Scientist: The target is a tetratricopeptide repeat protein: MRRIGCYEEALFSYEKAIKIKIDYSMAWFGCGHALRDLKRYHEAIYCYDKCLELQPDFHWVWYTKARYHTLEGNIDLALESLNEAIELIADRYTELAKTEPIFDALREDIRFQKLIPN

The starting minibinder is: SEDYIKEIVVIVAKLHVKLLELLQKGEKKGEPSEETKKALKILNILERLALLLYDGDDDDDEEIEEAMEELEEALEN

In silico complex, binder last:
Amino acid sequence: MRRIGCYEEALFSYEKAIKIKIDYSMAWFGCGHALRDLKRYHEAIYCYDKCLELQPDFHWVWYTKARYHTLEGNIDLALESLNEAIELIADRYTELAKTEPIFDALREDIRFQKLIPN
Amino acid sequence: SEDYIKEIVVIVAKLHVKLLELLQKGEKKGEPSEETKKALKILNILERLALLLYDGDDDDDEEIEEAMEELEEALEN
Repeated sequence: MRRIGCYEEALFSYEKAIKIKIDYSMAWFGCGHALRDLKRYHEAIYCYDKCLELQPDFHWVWYTKARYHTLEGNIDLALESLNEAIELIADRYTELAKTEPIFDALREDIRFQKLIPN
Repeated sequence: SEDYIKEIVVIVAKLHVKLLELLQKGEKKGEPSEETKKALKILNILERLALLLYDGDDDDDEEIEEAMEELEEALEN
């Protein structure tokens, strides 16, 4: 039998946790991150969306969503998600976003500049 | 490093399943048993570990080790 990698094992376990308790936001969070580590970003965003339906104030998930929407070229959704994180904890996420290499693709967008003033 | 983090990620994920199964059984019985109270404490530690593991900050290693020590102690009692 072929050995399953660590991230596939984590994904399987969190999917099982969701079957036990579909409204357990940490299981959706775990699925999202396992899929992210497998580089399956579109599927990871789906899990992050489910996590945020259950816990809308999960500011780290909003910030993570913004990063991966940027990688997917979904600029409007990336900016919307980044705004949500900043509205929850402005000081933290404006500082993080200033130096985040993924967001280099956004720095000329006026909406990003308004969210992340110099 | 990465191998250490990968092993912890899997352990945390598997423990989540076990603890949710235990809590579901305890919920059906009504009043929380000592086993149910222990499971809730361990679940809290696992939630903190999951956040530390996925935050991506290399400076979190000490906090991860402390949480793993708390987990080990909770599992022994």

Colleague: All structures and outcomes here are computed from models of the binding interface, not measured.

Scientist: What does N44E do in the binder's second helix?

Colleague: Predicted affinity is essentially unchanged. Neither asparagine nor glutamate holds a contact with the target, and the starting design stays.

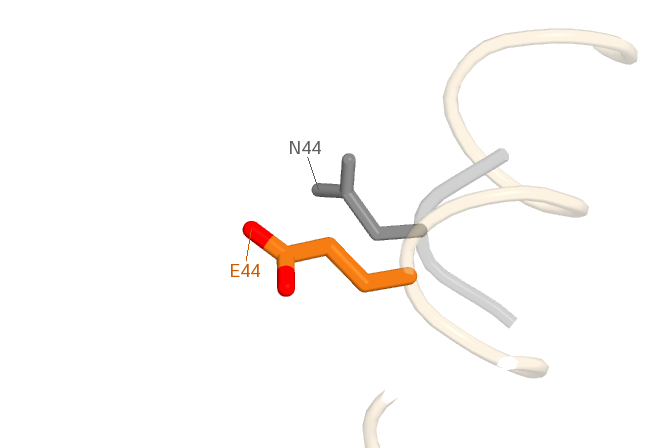
N44E, with no target residue nearby; close-ups show old side chains in gray, new ones in orange and target residues in blue. Only one of the repeated predictions is pictured each time, with dashes for its possible hydrogen bonds; only those that persist from model to model count as bonds in the text.

Scientist: And K6R in the first helix, with D55E in the second?

Colleague: Predicted binding holds level, so neither is kept. Arg6 still lies against target Cys6 and Tyr7 and adds a hydrogen bond to Tyr7, but meeting the target's positive Arg3 may offset that. Glu55 repeats aspartate's contacts with target Trp60 and Arg92.

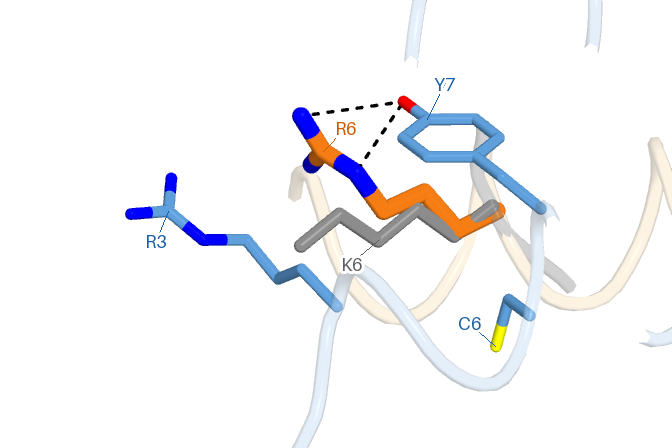
K6R beside target Arg3, Cys6 and Tyr7.

Scientist: What about A13L, Q24V and Y54L?

Colleague: They are predicted to impair binding severely, leaving no reliable bound pose. Binder Ala13 sat against target Ala10 and Tyr14, where leucine may not fit. But Gln24 grazed target Ile20 and Tyr54 met target Phe29 and His33, so the blame could be shared.

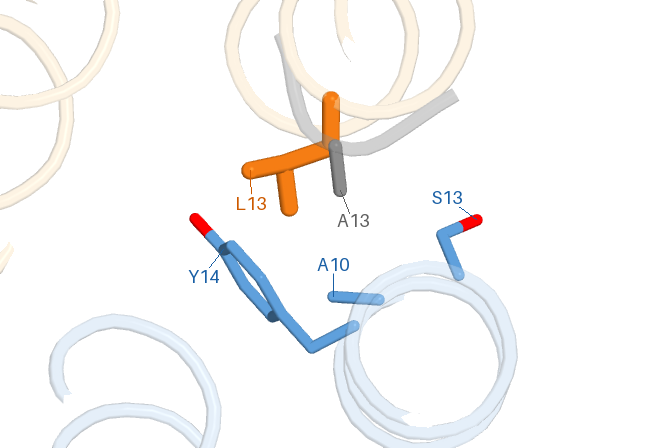
A13L beside target Ala10, Ser13 and Tyr14.

Scientist: How do L51I and Y54F fare?

Colleague: Predicted affinity hardly moves, and neither is adopted. Ile51 keeps target Phe29 but loses Met26 and Phe58. Phe54 preserves tyrosine's packing and gains a backbone hydrogen bond to target Arg36, suggesting the hydroxyl is dispensable.

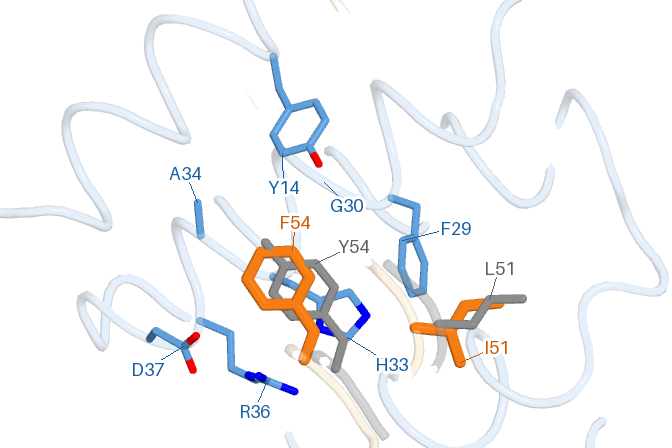
Y54F and L51I near target Phe29, His33 and Arg36.

Scientist: And E47I, in the second helix?

Colleague: Predicted affinity decreases sharply. Binder Glu47 hydrogen-bonded to target Tyr24 and rested against Met26. Isoleucine's side chain cannot make that bond, which may be why this mutant has no dependable placement.

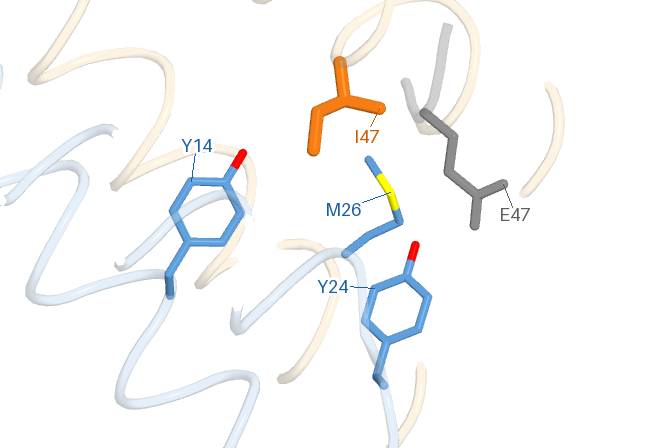
E47I, overlaid on the earlier pose, near target Tyr24 and Met26.

Scientist: Suppose N44E comes with D60N and E70K, both in the third helix?

Colleague: That is predicted to improve binding, and becomes the best design so far. None of these positions steadily touches the target, so contacts don't explain it. N44E alone was neutral, but its role in combination is unknown.

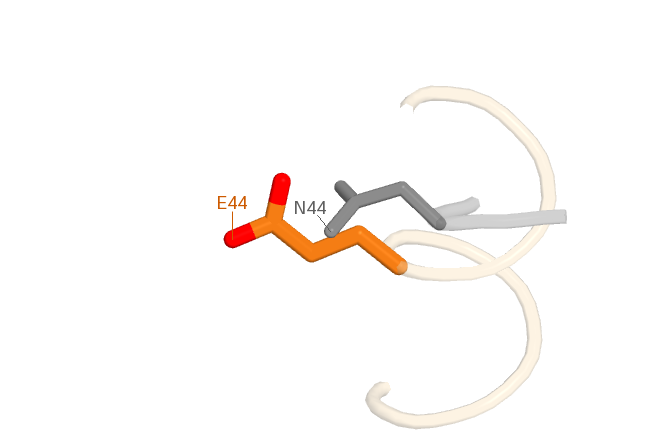
N44E, with no target residue close enough to draw.

Scientist: Building on that, what does D3E do?

Colleague: It leaves predicted affinity about the same and is dropped. Neither acid, near the binder's N-terminus, makes a lasting target contact here.

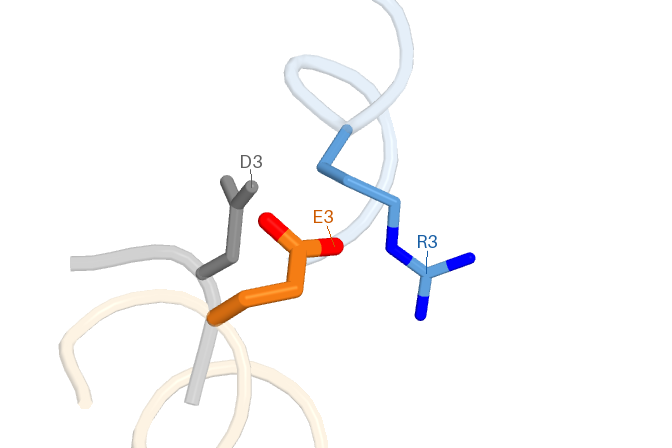
D3E near target Arg3.

Scientist: What about E21V, E47M and D55W?

Colleague: Predicted affinity decreases greatly, and the pose becomes uncertain. Binder Glu21 formed a salt bridge with target Lys16, Glu47 bonded to target Tyr24, and Asp55 touched target Trp60. Hydrophobic replacements would forfeit those polar bonds, though no single substitution is isolated.

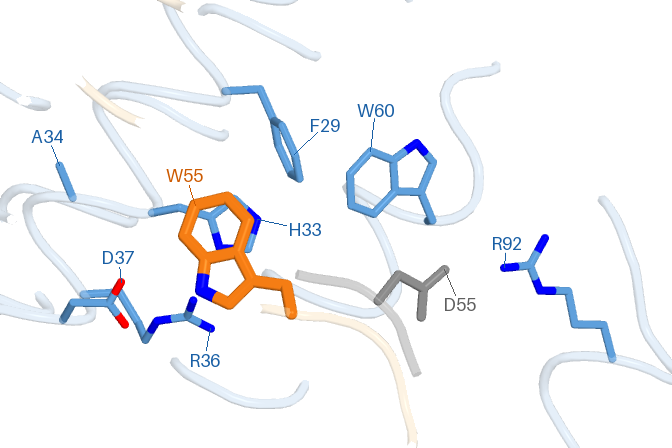
D55W, overlaid on the earlier pose, near target His33, Trp60 and Arg92.

Scientist: And V9Q with V10A, in the first helix?

Colleague: The pair is predicted to impair binding badly, with no trustworthy pose. Binder Val9 only brushed target Ala10, while Val10 nestled against target Cys6 and Glu9. Added polarity, lost bulk or both could be responsible.

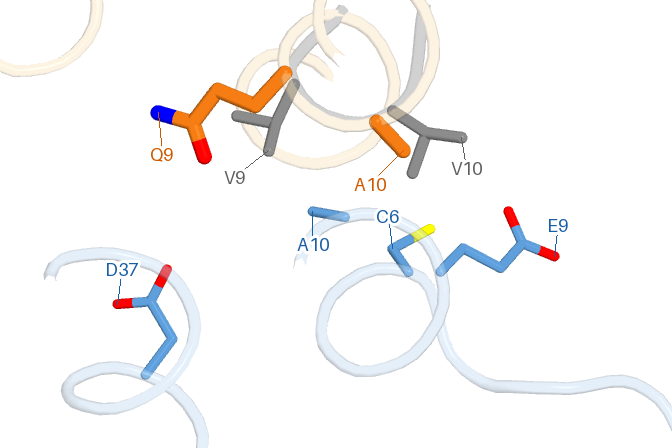
V10A and V9Q near target Cys6, Glu9 and Ala10.

Scientist: What happens with K6A and Y54A?

Colleague: Predicted affinity increases, and both carry forward. Ala6 retains target Cys6 and Tyr7 and adds Arg3, which now forms a salt bridge with binder Glu2. Removing lysine's positive charge may let that arginine approach. Ala54 still meets target Phe29 and His33, and its backbone hydrogen-bonds to Arg36. Either substitution could account for the gain.

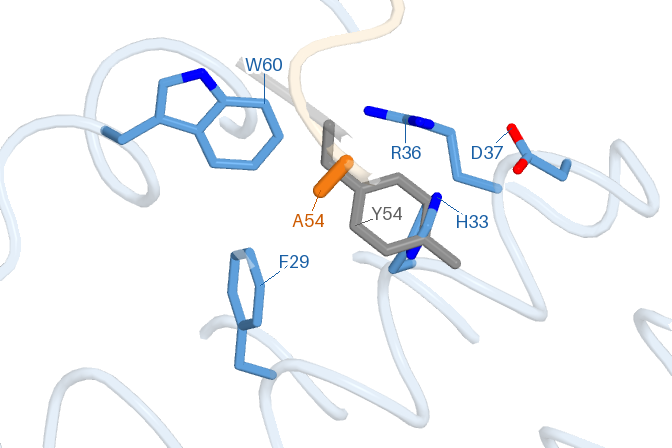
Y54A near target Phe29, His33 and Arg36.

Scientist: And D55E alone, on this design?

Colleague: It is predicted to improve binding, giving the best design so far. Asp55 by now only skims target Trp60, whereas the longer glutamate lies against it and forms a salt bridge with target Arg92. Binder Glu47 also gains packing with target Tyr24, though Leu51 leaves target Phe29. The extra reach perhaps mattered less earlier, when aspartate already made these contacts.

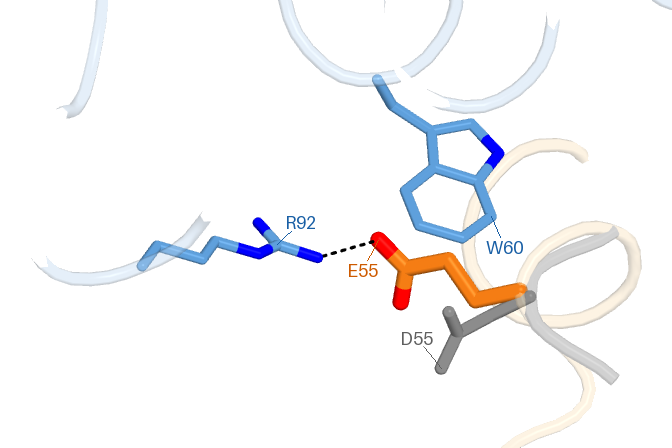
D55E beside target Trp60 and Arg92.

Scientist: What does L43E do in the second helix?

Colleague: Predicted affinity decreases steeply. Leucine sat against target Tyr24, which glutamate scarcely contacts, and binder Glu47 loses both its packing and hydrogen bond there. A charge seems a poor replacement for hydrophobic cover on that ring.

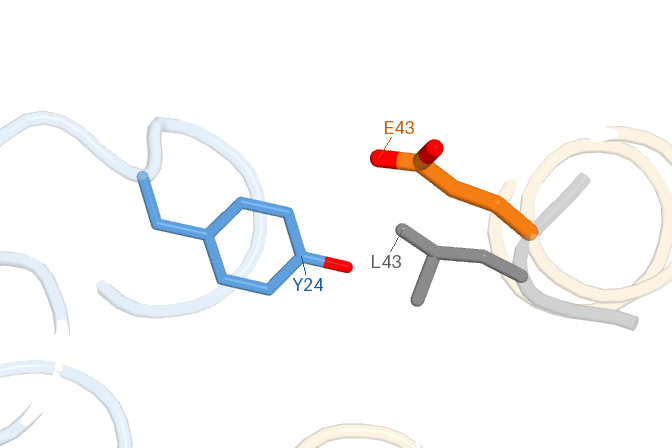
L43E beside target Tyr24.

Scientist: How about A6L?

Colleague: It is predicted to impair binding, so alanine stays. Leucine touches the same target Arg3, Cys6 and Tyr7, but binder Asp3 loses a salt bridge to target Arg3, and Val9 loses target His33. The added bulk may nudge the helix.

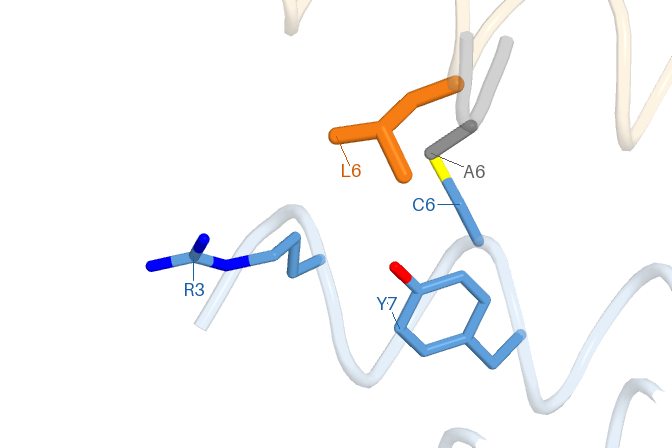
A6L beside target Arg3, Cys6 and Tyr7.

Scientist: And E47W?

Colleague: Predicted affinity decreases drastically, with no convincing pose. Glutamate's contacts with target Tyr24 and Met26 apparently suit this site in a way that neither isoleucine nor a large aromatic ring can match.

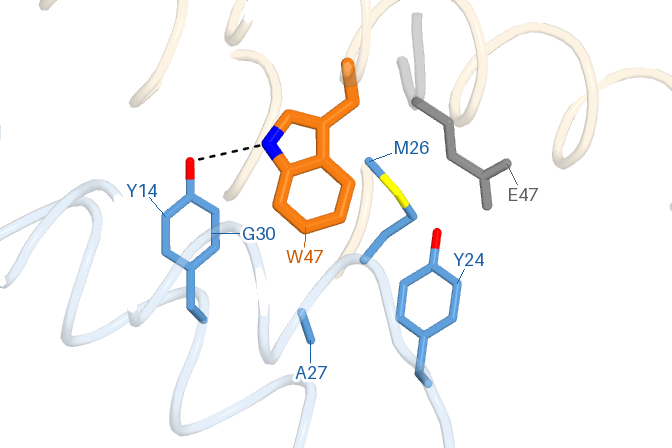
E47W near target Tyr14, Tyr24 and Met26.

Scientist: What of E2M, D3L and E7Q, early in the first helix?

Colleague: Binding is predicted to stay much the same, so they aren't kept. Salt bridges to target Arg2 and Arg3 disappear, and Gln7 merely grazes target Cys6. However, Met2 leans on target Arg3 and Leu3 on both arginines, so packing may compensate.

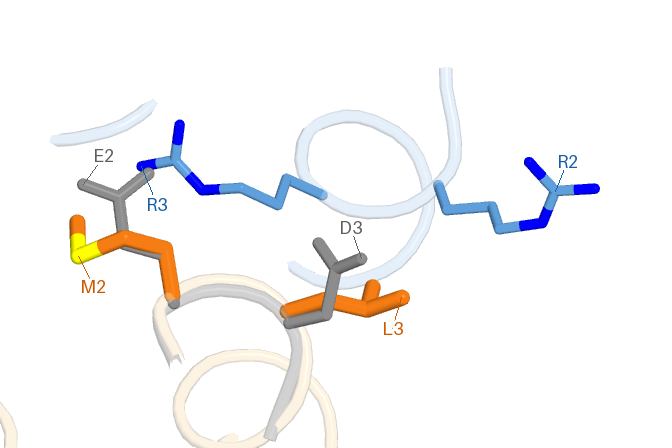
D3L and E2M beside target Arg2 and Arg3.

Scientist: And I5M together with E47W?

Colleague: This mutant is predicted to impair binding heavily and cannot be placed reliably. Binder Ile5 had only marginal contact with target Tyr7. E47W was damaging alone, making it the likelier cause.

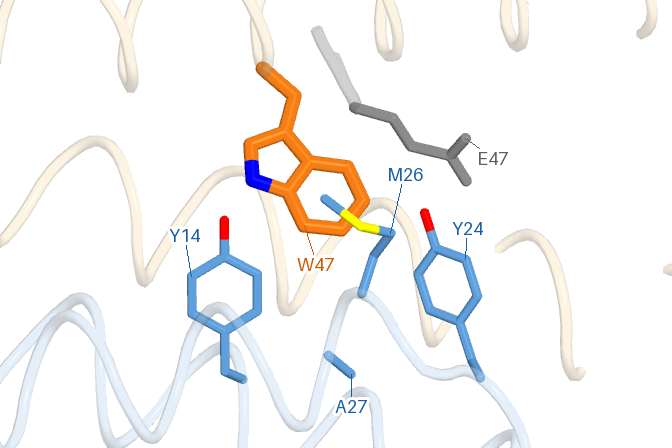
E47W, overlaid on the earlier pose, near target Tyr14, Tyr24 and Met26.

Scientist: How do V17T, L20M and E47M fare?

Colleague: Predicted affinity decreases by a wide margin, and the new contacts are uncertain. Binder Val17 lay against target Ser13, Lys16 and Ala17, and Leu20 against target Ala17, Ile20 and Tyr24. Polar threonine and flexible methionine might disturb that patch, but losing binder Glu47 could suffice.

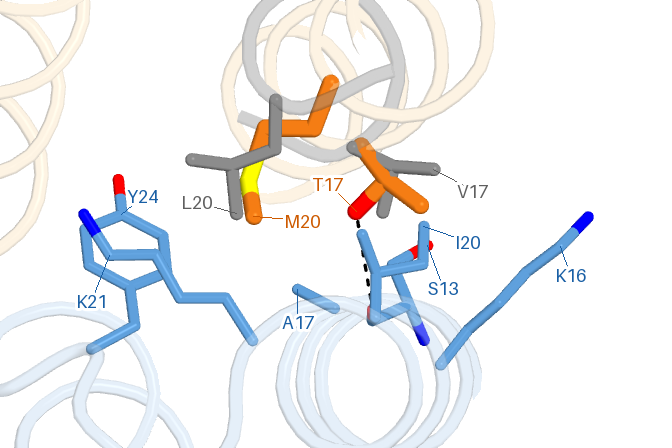
V17T and L20M near target Ala17, Ile20 and Tyr24.

Scientist: And H16W, L20Y and L43I?

Colleague: They are predicted to impair binding greatly, and no clear pose emerges. All three original residues touched target Tyr24, with binder His16 hydrogen-bonding to it and also contacting target Tyr14. Larger rings may crowd this site, though the effects can't be separated.

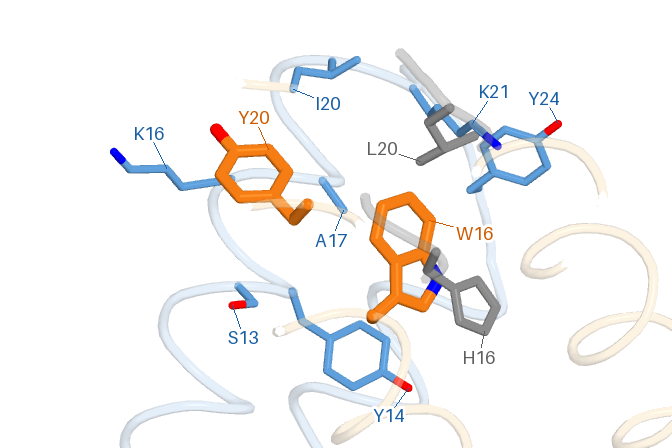
H16W and L20Y near target Tyr14, Ile20 and Tyr24.

Scientist: Which design is best overall?

Colleague: The one carrying K6A, N44E, Y54A, D55E, D60N and E70K, with predicted affinity far above the start: SEDYIAEIVVIVAKLHVKLLELLQKGEKKGEPSEETKKALKILEILERLALLLAEGDDDNDEEIEEAMEKLEEALEN

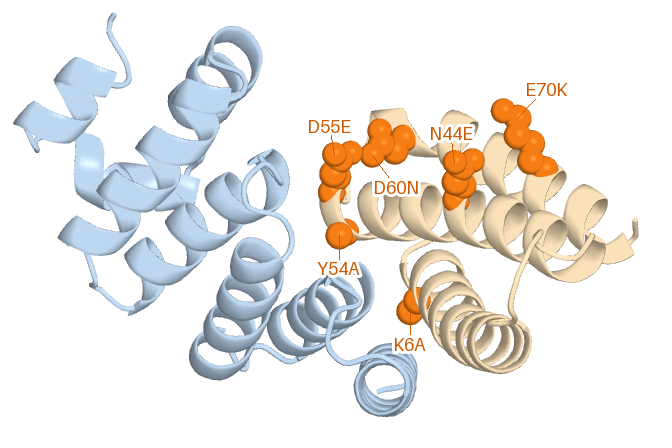
The final complex, with the target pale blue, the binder pale orange and side chains changed from the start as orange spheres.

Scientist: So what does this target want from a binder?

Colleague: The predictions favor surrounding target Tyr24 with hydrogen bonds from binder His16 and Glu47 and hydrophobic packing from Leu20 and Leu43. Along the binder's first helix, they favor compact nonpolar residues: Ala6, Val9, Val10, Ala13 and Val17, although most were changed only in combination. In its second helix, alanine suffices at 54, while glutamate at 55 reaches target Trp60 and Arg92. Target Arg2 and Arg3 accept acidic or hydrophobic partners. The predictions argue against hydrophobic replacements for binder Glu47, an acid at 43 and leucine at 6, and more tentatively against extra bulk at 13, 16 and 20.